# Mutating a minibinder against a deoxyribonucleoside regulator

The target is the deoxyribonucleoside regulator from Bacillota.

Target sequence: MDKQKEQLSVEVARLYYQADLGQQEIATRLGVSRPTVSRLLQNAKTKGYVKIEVQDPFSNLTELAVALKEKYQLKNVTVAFSQTNDYSEITKQISQSAAEYLEEIIHDGDILGVSWGTTMYKIAQKLAPLKAEIKVVQLKGGVSHSDVNTYAAETLALFGAAYDTAPVSLPLPVVLDNPLAKQMVEADRHIKNIIELGKKANIAIFTVGTVRDEALLFRLGYFSDQEKARLKEKAVGDICSRFFTIDGEIADEKMDERTIGINLQELKQKETAILVAGGERKIKAIHGALRGGYANHFITDQFTAKQLLEQNFIN

Starting binder: MNLKDLLDETFEILDIYFNYFGDDSLVKTWLKFIRQLFESGSVDEKEFEEFKKKLEEFRRKRRR

In silico complex, binder last:
Amino acid sequence: MDKQKEQLSVEVARLYYQADLGQQEIATRLGVSRPTVSRLLQNAKTKGYVKIEVQDPFSNLTELAVALKEKYQLKNVTVAFSQTNDYSEITKQISQSAAEYLEEIIHDGDILGVSWGTTMYKIAQKLAPLKAEIKVVQLKGGVSHSDVNTYAAETLALFGAAYDTAPVSLPLPVVLDNPLAKQMVEADRHIKNIIELGKKANIAIFTVGTVRDEALLFRLGYFSDQEKARLKEKAVGDICSRFFTIDGEIADEKMDERTIGINLQELKQKETAILVAGGERKIKAIHGALRGGYANHFITDQFTAKQLLEQNFIN
Amino acid sequence: MNLKDLLDETFEILDIYFNYFGDDSLVKTWLKFIRQLFESGSVDEKEFEEFKKKLEEFRRKRRR
């Protein structure tokens, strides 16, 4: 064993890998040729003085998807690559992945139920045209009680344009103040037919909302400050404006009775119910939705996937 | 029951409904409903007639 050569191999490896010096700089400093530096670096790798590991973030996506599928007993999981753990970047990537997934799974004769919100609007903006003959139906009400736009009409219009169909709107508020008014509206033949089409939809695609003050649903004028406070205490999120706990149970039964559109049990029965959601702010809402069984297909990013797999939801 | 609050919400919904569907199906449903409330004793004759009158006025203003 040439002790001088081995010591020099270690020193060259420190200068190259830890000090970030170029091989010519190392050669000059140590009084050797550049080819000698290269050979010493190769000797350091061969002798195990240096170990090189390549972390491939793209290969990890499949493992995360399999783990989520097992944890939540889902039919399908897609984990999109996001460059950062920023909500805007995550939403961009999962929306693109959702649009591509719809293109893969939609066939002639399908009925597609859609929700609305910022994520749904971004999905709709990324849709590619299809030639399949399908129906598109709005799953929840979309008329705001405030000057804040739901973008429900715009979202449906984009789905209709992409899929060459006249989408079926549900032109009502999400929640009514009076239970008798809700009961009578649901008895109307036009409204009843729209809700029944949503129940017949074999594919549903939606997101989760949160109970944060900035949540779109809280800015639409449906809820009093007292109602918002109760929802923040009991709920972790909503699907189609129906609020649930961390364990996936209905958070407020009286409010749920006043909510128009598809209910959570009907989503639970669908063959394909697709949740598109990601971001640190949505972790508890996603967990509650998946624990409740309201989606059997899930599209997210790798940062969200890791947090869902690592966190213990004891609350 | 607060009939004023119910009435206010009713006409907001009826306006949205008519603008979208262009027919009076929901008005007819509401007329049947308030008659049932009167017959059960849940509203008195004065309340029933006021509610009915406002529904009929809405219906007339929306006819061609």

All structures and outcomes here come from computer prediction, and none has been measured.

## The two contact helices

The starting binder is the first incumbent. Its E12 grazes target H145, and its L26 rests against target V185 and D188. What does E12T+L26K do?

Result: The mutant ranks worse. T12 still grazes H145, while K26 forms a salt bridge with D188 but leaves V185. Binder Y17 loses its contacts with target D188 and H190, suggesting that the new charge pair disrupts more than it adds.

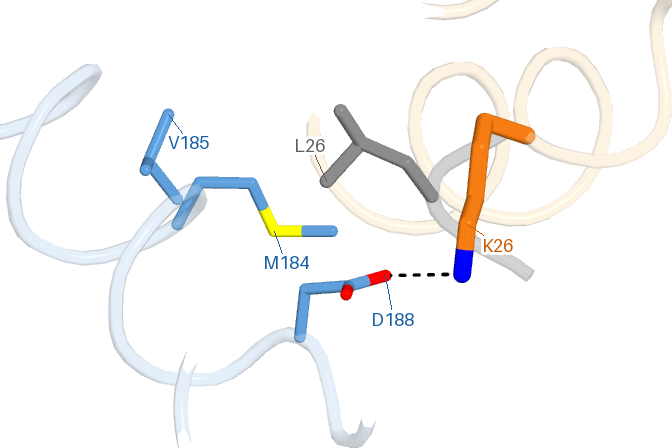
L26K beside target M184, V185 and D188, with the old side chain gray, the new one orange and target residues blue. Here and below, any dashes link polar atoms that lie close in one sampled model; only those that persist from model to model count as bonds in the text.

Binder E9 hydrogen-bonds to the target backbone at D177 and N178. I16 and F21 share target P171, and F33 covers target L180 and M184. How does E9K+I16M+F21Y+F33K fare?

Result: Predicted binding is far weaker. The binder cannot be placed reliably, so no contacts show which mutation is responsible.

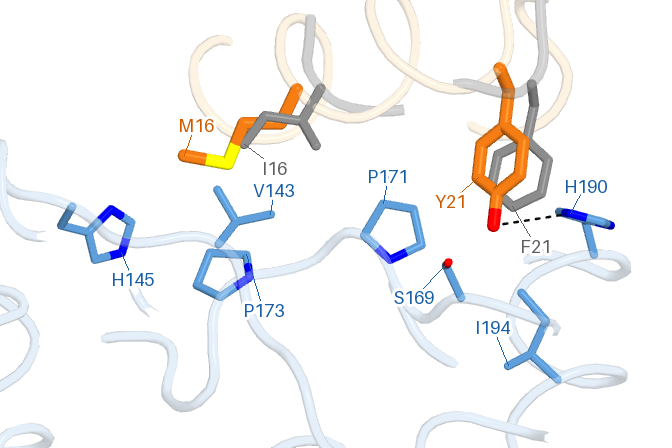
F21Y and I16M near target V143, P171, H190 and I194.

S25E+F33L changes the serine that hydrogen-bonds to target D188 and the ring on target L180 and M184. What follows?

Result: The ranking is about the same. L33 keeps both contacts, so a ring seems unnecessary there. E25 only brushes target D188 and R189, and binder D23 loses its salt bridge to R189.

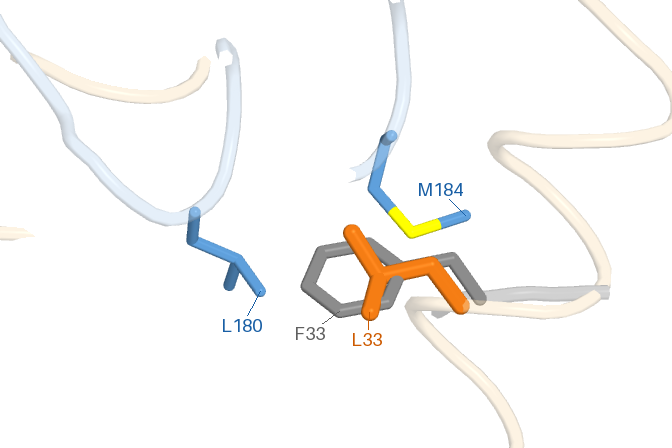
F33L beside target L180 and M184.

Binder Y17 and S25 hydrogen-bond to target D188, Y20 lies on target S169 and P171, and W30 meets target A181 and M184. What about Y17K+Y20W+S25K+W30F?

Result: It ranks far worse, with no dependable binding geometry. Four simultaneous mutations leave the cause open.

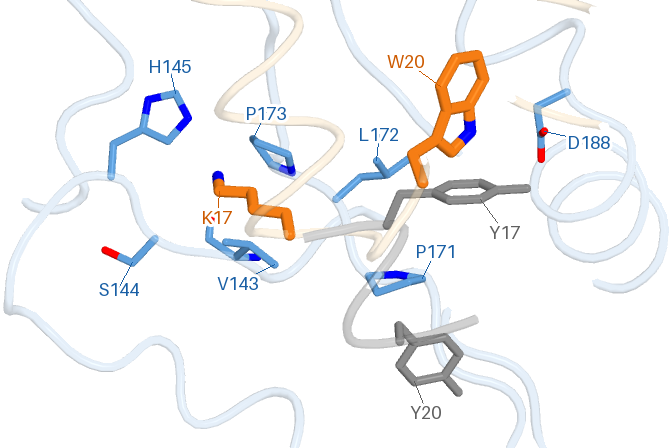
Y17K and Y20W, laid onto the incumbent's pose, near target V143, P171 and D188.

Binder I16 touches target V143 and P171, while Y17 sits against target D188, H190 and I191. How does I16M+Y17N compare?

Result: Predicted binding weakens greatly, and the complex is uncertain. Asparagine may be too short to stand in for tyrosine, though I16M could also contribute.

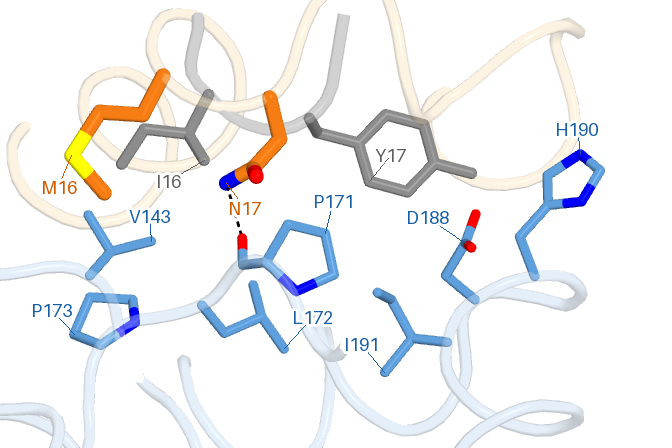
Y17N and I16M among target V143, P171, D188 and I191.

Binder L6 touches target N178, and F21 nestles among target P171, H190, I191 and I194. What happens when they change along with E12 and I16, in L6V+E12W+I16N+F21L?

Result: This mutant ranks worse. V6 adds target L180 and A181, and W12 leans on target H145. However, N16 has no steady partner, L21 keeps only I191, and binder Y17 loses target D188 and H190. These losses probably outweigh the gains.

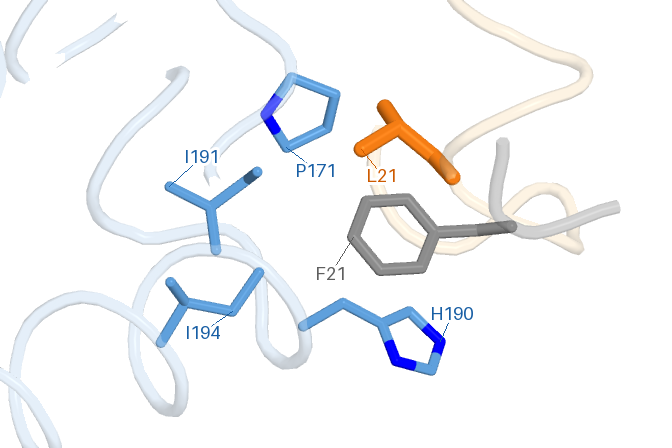
F21L amid target P171, H190, I191 and I194.

## The first helix and the adjoining loop

Binder T10 has no steady contact with the target. What does T10L do?

Result: Predicted binding is essentially unchanged, and the mutation is not kept. L10 reaches target A181 and M184, but binder W30 loses A181, so the shifts may cancel.

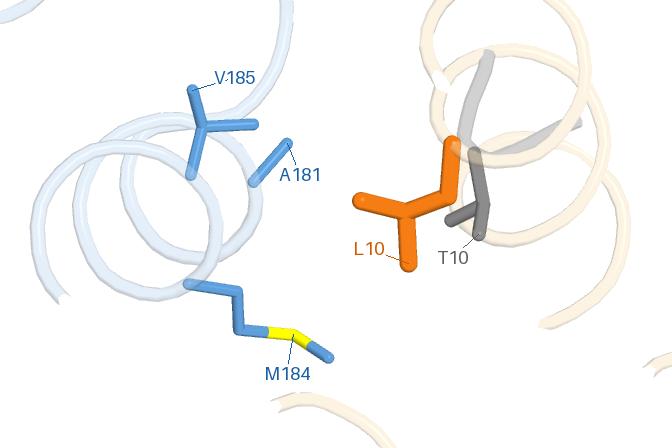
T10L near target A181, M184 and V185.

Binder E9 lies against target L176 and D177, and I13 against target L176 and V185. How does E9F+I13R rank?

Result: Far worse, with no trustworthy placement. Phenylalanine cannot make glutamate's side-chain hydrogen bonds, and arginine brings charge to a nonpolar patch. Either could explain the loss.

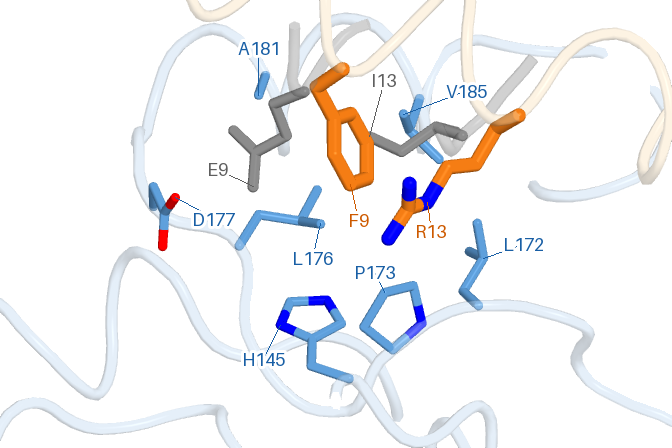
E9F and I13R near target L176, D177 and V185.

Y17Q alone replaces the tyrosine that touches target D188, H190 and I191. What is the effect?

Result: Predicted binding is weaker. Q17 keeps the hydrogen bond to D188 but no longer nestles against any of the three, suggesting that the ring contributes something beyond that bond.

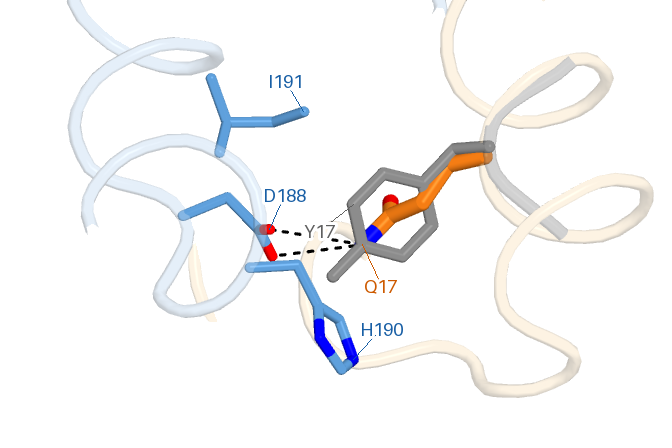
Y17Q beside target D188, H190 and I191.

In the binder's loop, D23 pairs with target R189 and hydrogen-bonds to target H190. What comes of D23L?

Result: The mutant ranks far worse and has no reliable docked position. Leucine can make neither interaction. Since S25E+F33L lost the salt bridge without evident cost, the hydrogen bond or aspartate's influence on loop shape probably matters more.

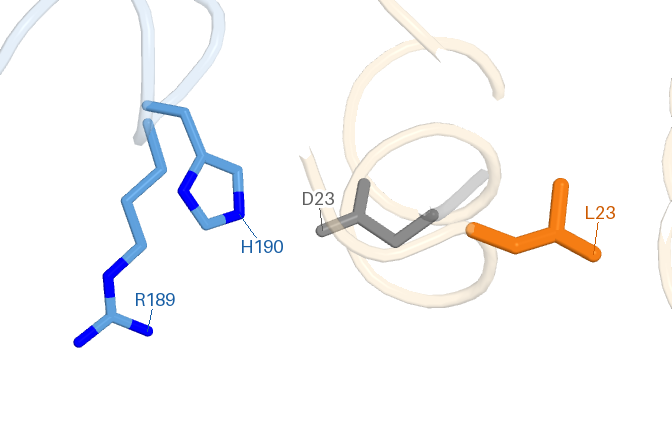
D23L beside target R189 and H190.

E9N+I16Y+Y20M+F21L alters the glutamate bonded to the target backbone and three binder residues around target P171. How does it fare?

Result: Predicted binding is much weaker, and the binder's position is unresolved. Reshaping so much of the surface facing P171 may spoil the fit, but no single mutation can be blamed.

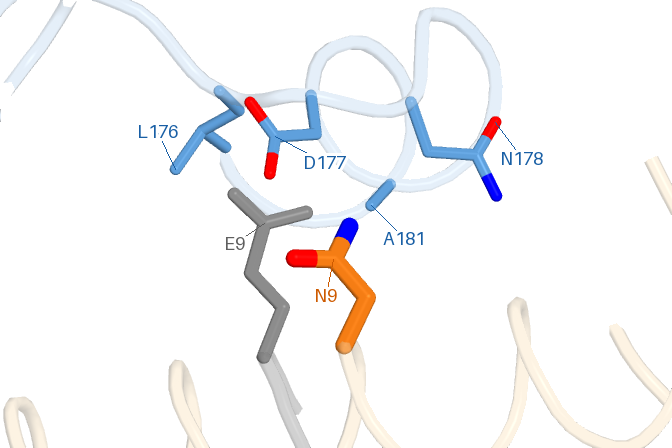
E9N near target L176, D177, N178 and A181.

Binder I13 meets target L176 and V185, and Y17 meets target D188, H190 and I191. What does I13M+Y17R do?

Result: It ranks far worse, yielding no convincing complex. Arginine could in principle pair with D188, but it may fit poorly where the ring sat. Methionine's share is unknown.

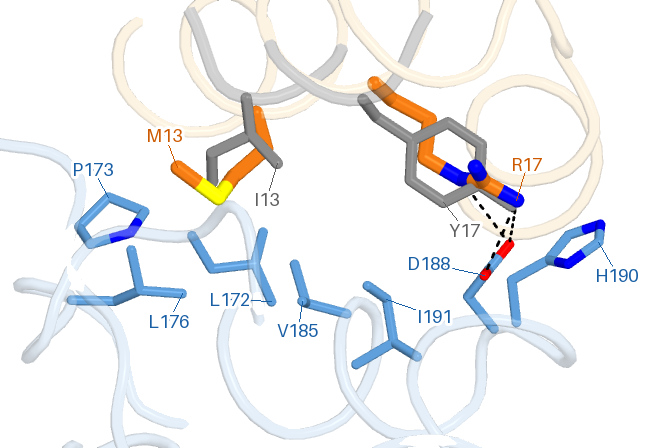
Y17R and I13M near target L176, V185, D188 and I191.

What happens with F21L alone, which replaces the ring touching target P171, H190, I191 and I194?

Result: Predicted binding is far weaker, with no secure placement. The smaller leucine probably underfills this site. Why the earlier combination of L6V+E12W+I16N+F21L suffers less is unclear.

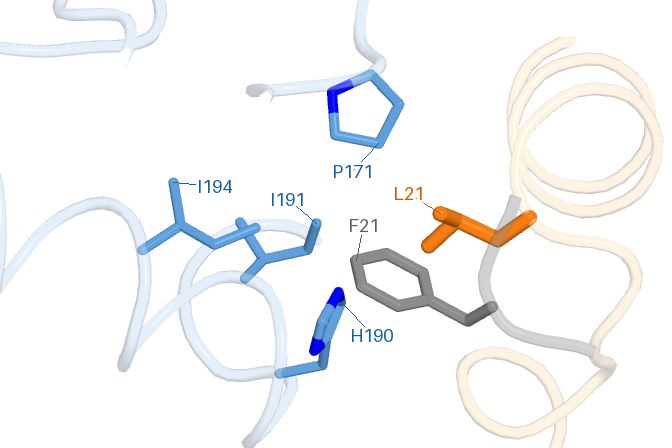
F21L with target P171, H190, I191 and I194.

## The surfaces facing target H145 and M184

Binder E12 makes only glancing contact with target H145. How does E12Y compare?

Result: The mutant ranks better and becomes the incumbent. Y12 settles against H145, and its broad ring likely offers the histidine more surface than glutamate does. Tryptophan makes the same contact in an earlier mutant, where other mutations may mask a benefit.

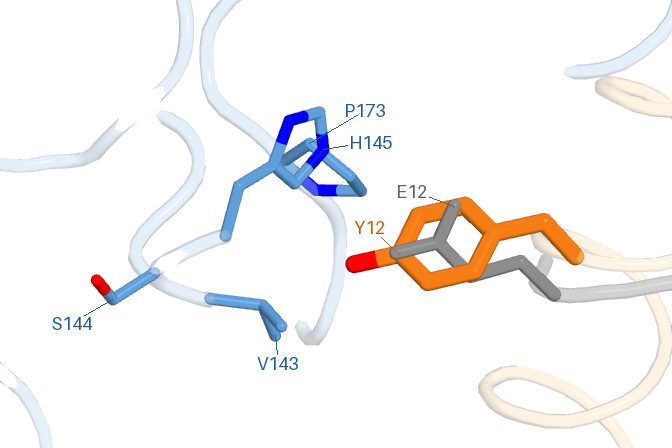
E12Y near target V143, S144, H145 and P173.

With Y12 in place, binder W30 touches target M184, while K46, on the third helix, has no steady target contact. What does W30I+K46E do?

Result: Predicted binding is stronger, and both mutations carry forward. I30 keeps M184, binder L6 gains it, and binder T29 reaches target D188. E46 still has no steady partner. A smaller residue at 30 may let its neighbors settle closer, but the two mutations' effects cannot be separated.

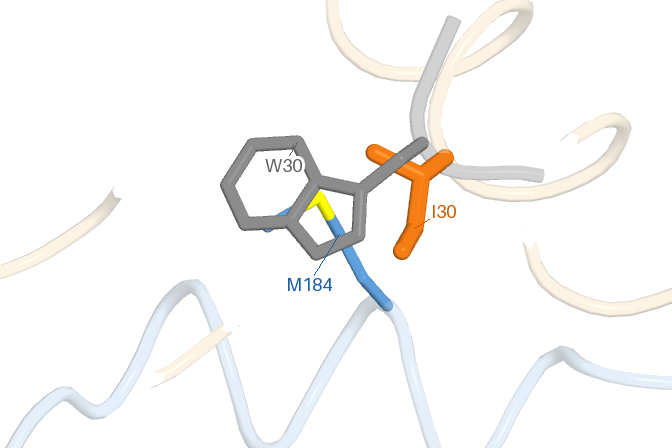
W30I beside target M184.

In this incumbent, T10 skims target A181 and M184, and I13 touches target P173, L176 and V185. Y17 still meets target D188, H190 and I191, and Y20 meets target S169 and P171. What about T10L+I13L+Y17H+Y20H?

Result: It ranks better, and all four mutations are kept. L10 rests on A181 and M184, L13 retains P173 and L176, and H20 retains P171. H17 gives up H190 and I191 but, unlike glutamine, both hydrogen-bonds to D188 and lies against it. Several contacts disappear and T10L was neutral earlier, so the contacts do not readily explain the gain.

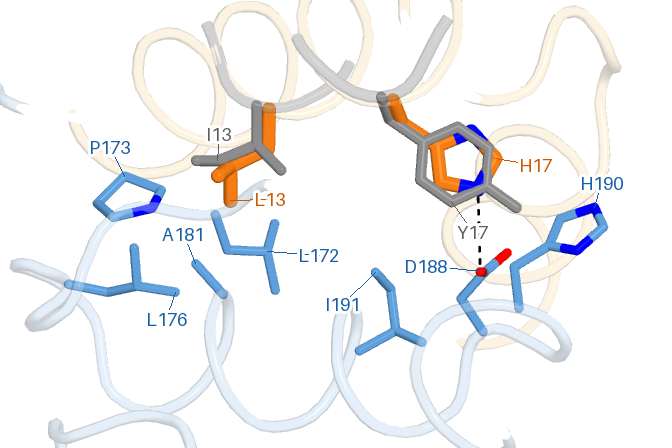
I13L and Y17H near target P173, L176, D188 and H190.

## The whole interface

This last mutant is the best overall. It carries T10L+E12Y+I13L+Y17H+Y20H+W30I+K46E and ranks far better than the start, with a confidently predicted interface.

Final binder: MNLKDLLDELFYLLDIHFNHFGDDSLVKTILKFIRQLFESGSVDEEEFEEFKKKLEEFRRKRRR

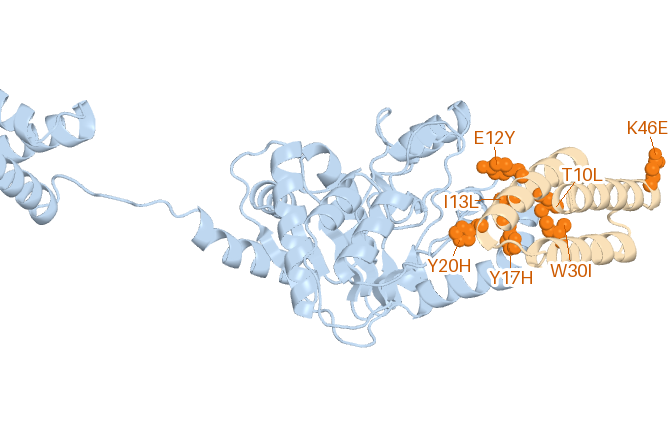
The final complex, with the target pale blue, the binder pale orange and side chains that differ from the start as orange spheres.

The predictions favor a largely nonpolar binder face with a few well-placed hydrogen bonds. Single mutations give the clearest evidence: phenylalanine at 21 against target P171, H190, I191 and I194, aspartate at 23 bonded to target H190, and tyrosine at 12 on target H145. At 17, they favor a ring that can hydrogen-bond to target D188, either tyrosine or, in the final combination, histidine.

Less directly, they support aliphatic residues at 10, 13, 16 and 26, covering target V143, P171, P173, L176, A181, M184 and V185. They also support glutamate at 9, which bonds to the target backbone despite the nearby negative charge of target D177. Binder positions 30 and 33, over target M184, accept nonpolar side chains without rings, and position 20 accepts histidine on target P171.

The predictions argue against leucine at 21 or 23 and glutamine at 17. More tentatively, because these mutations come only in combinations, they disfavor replacing binder E9 or I16 and placing positive charge at 13, 17 or 26, even where it creates a salt bridge.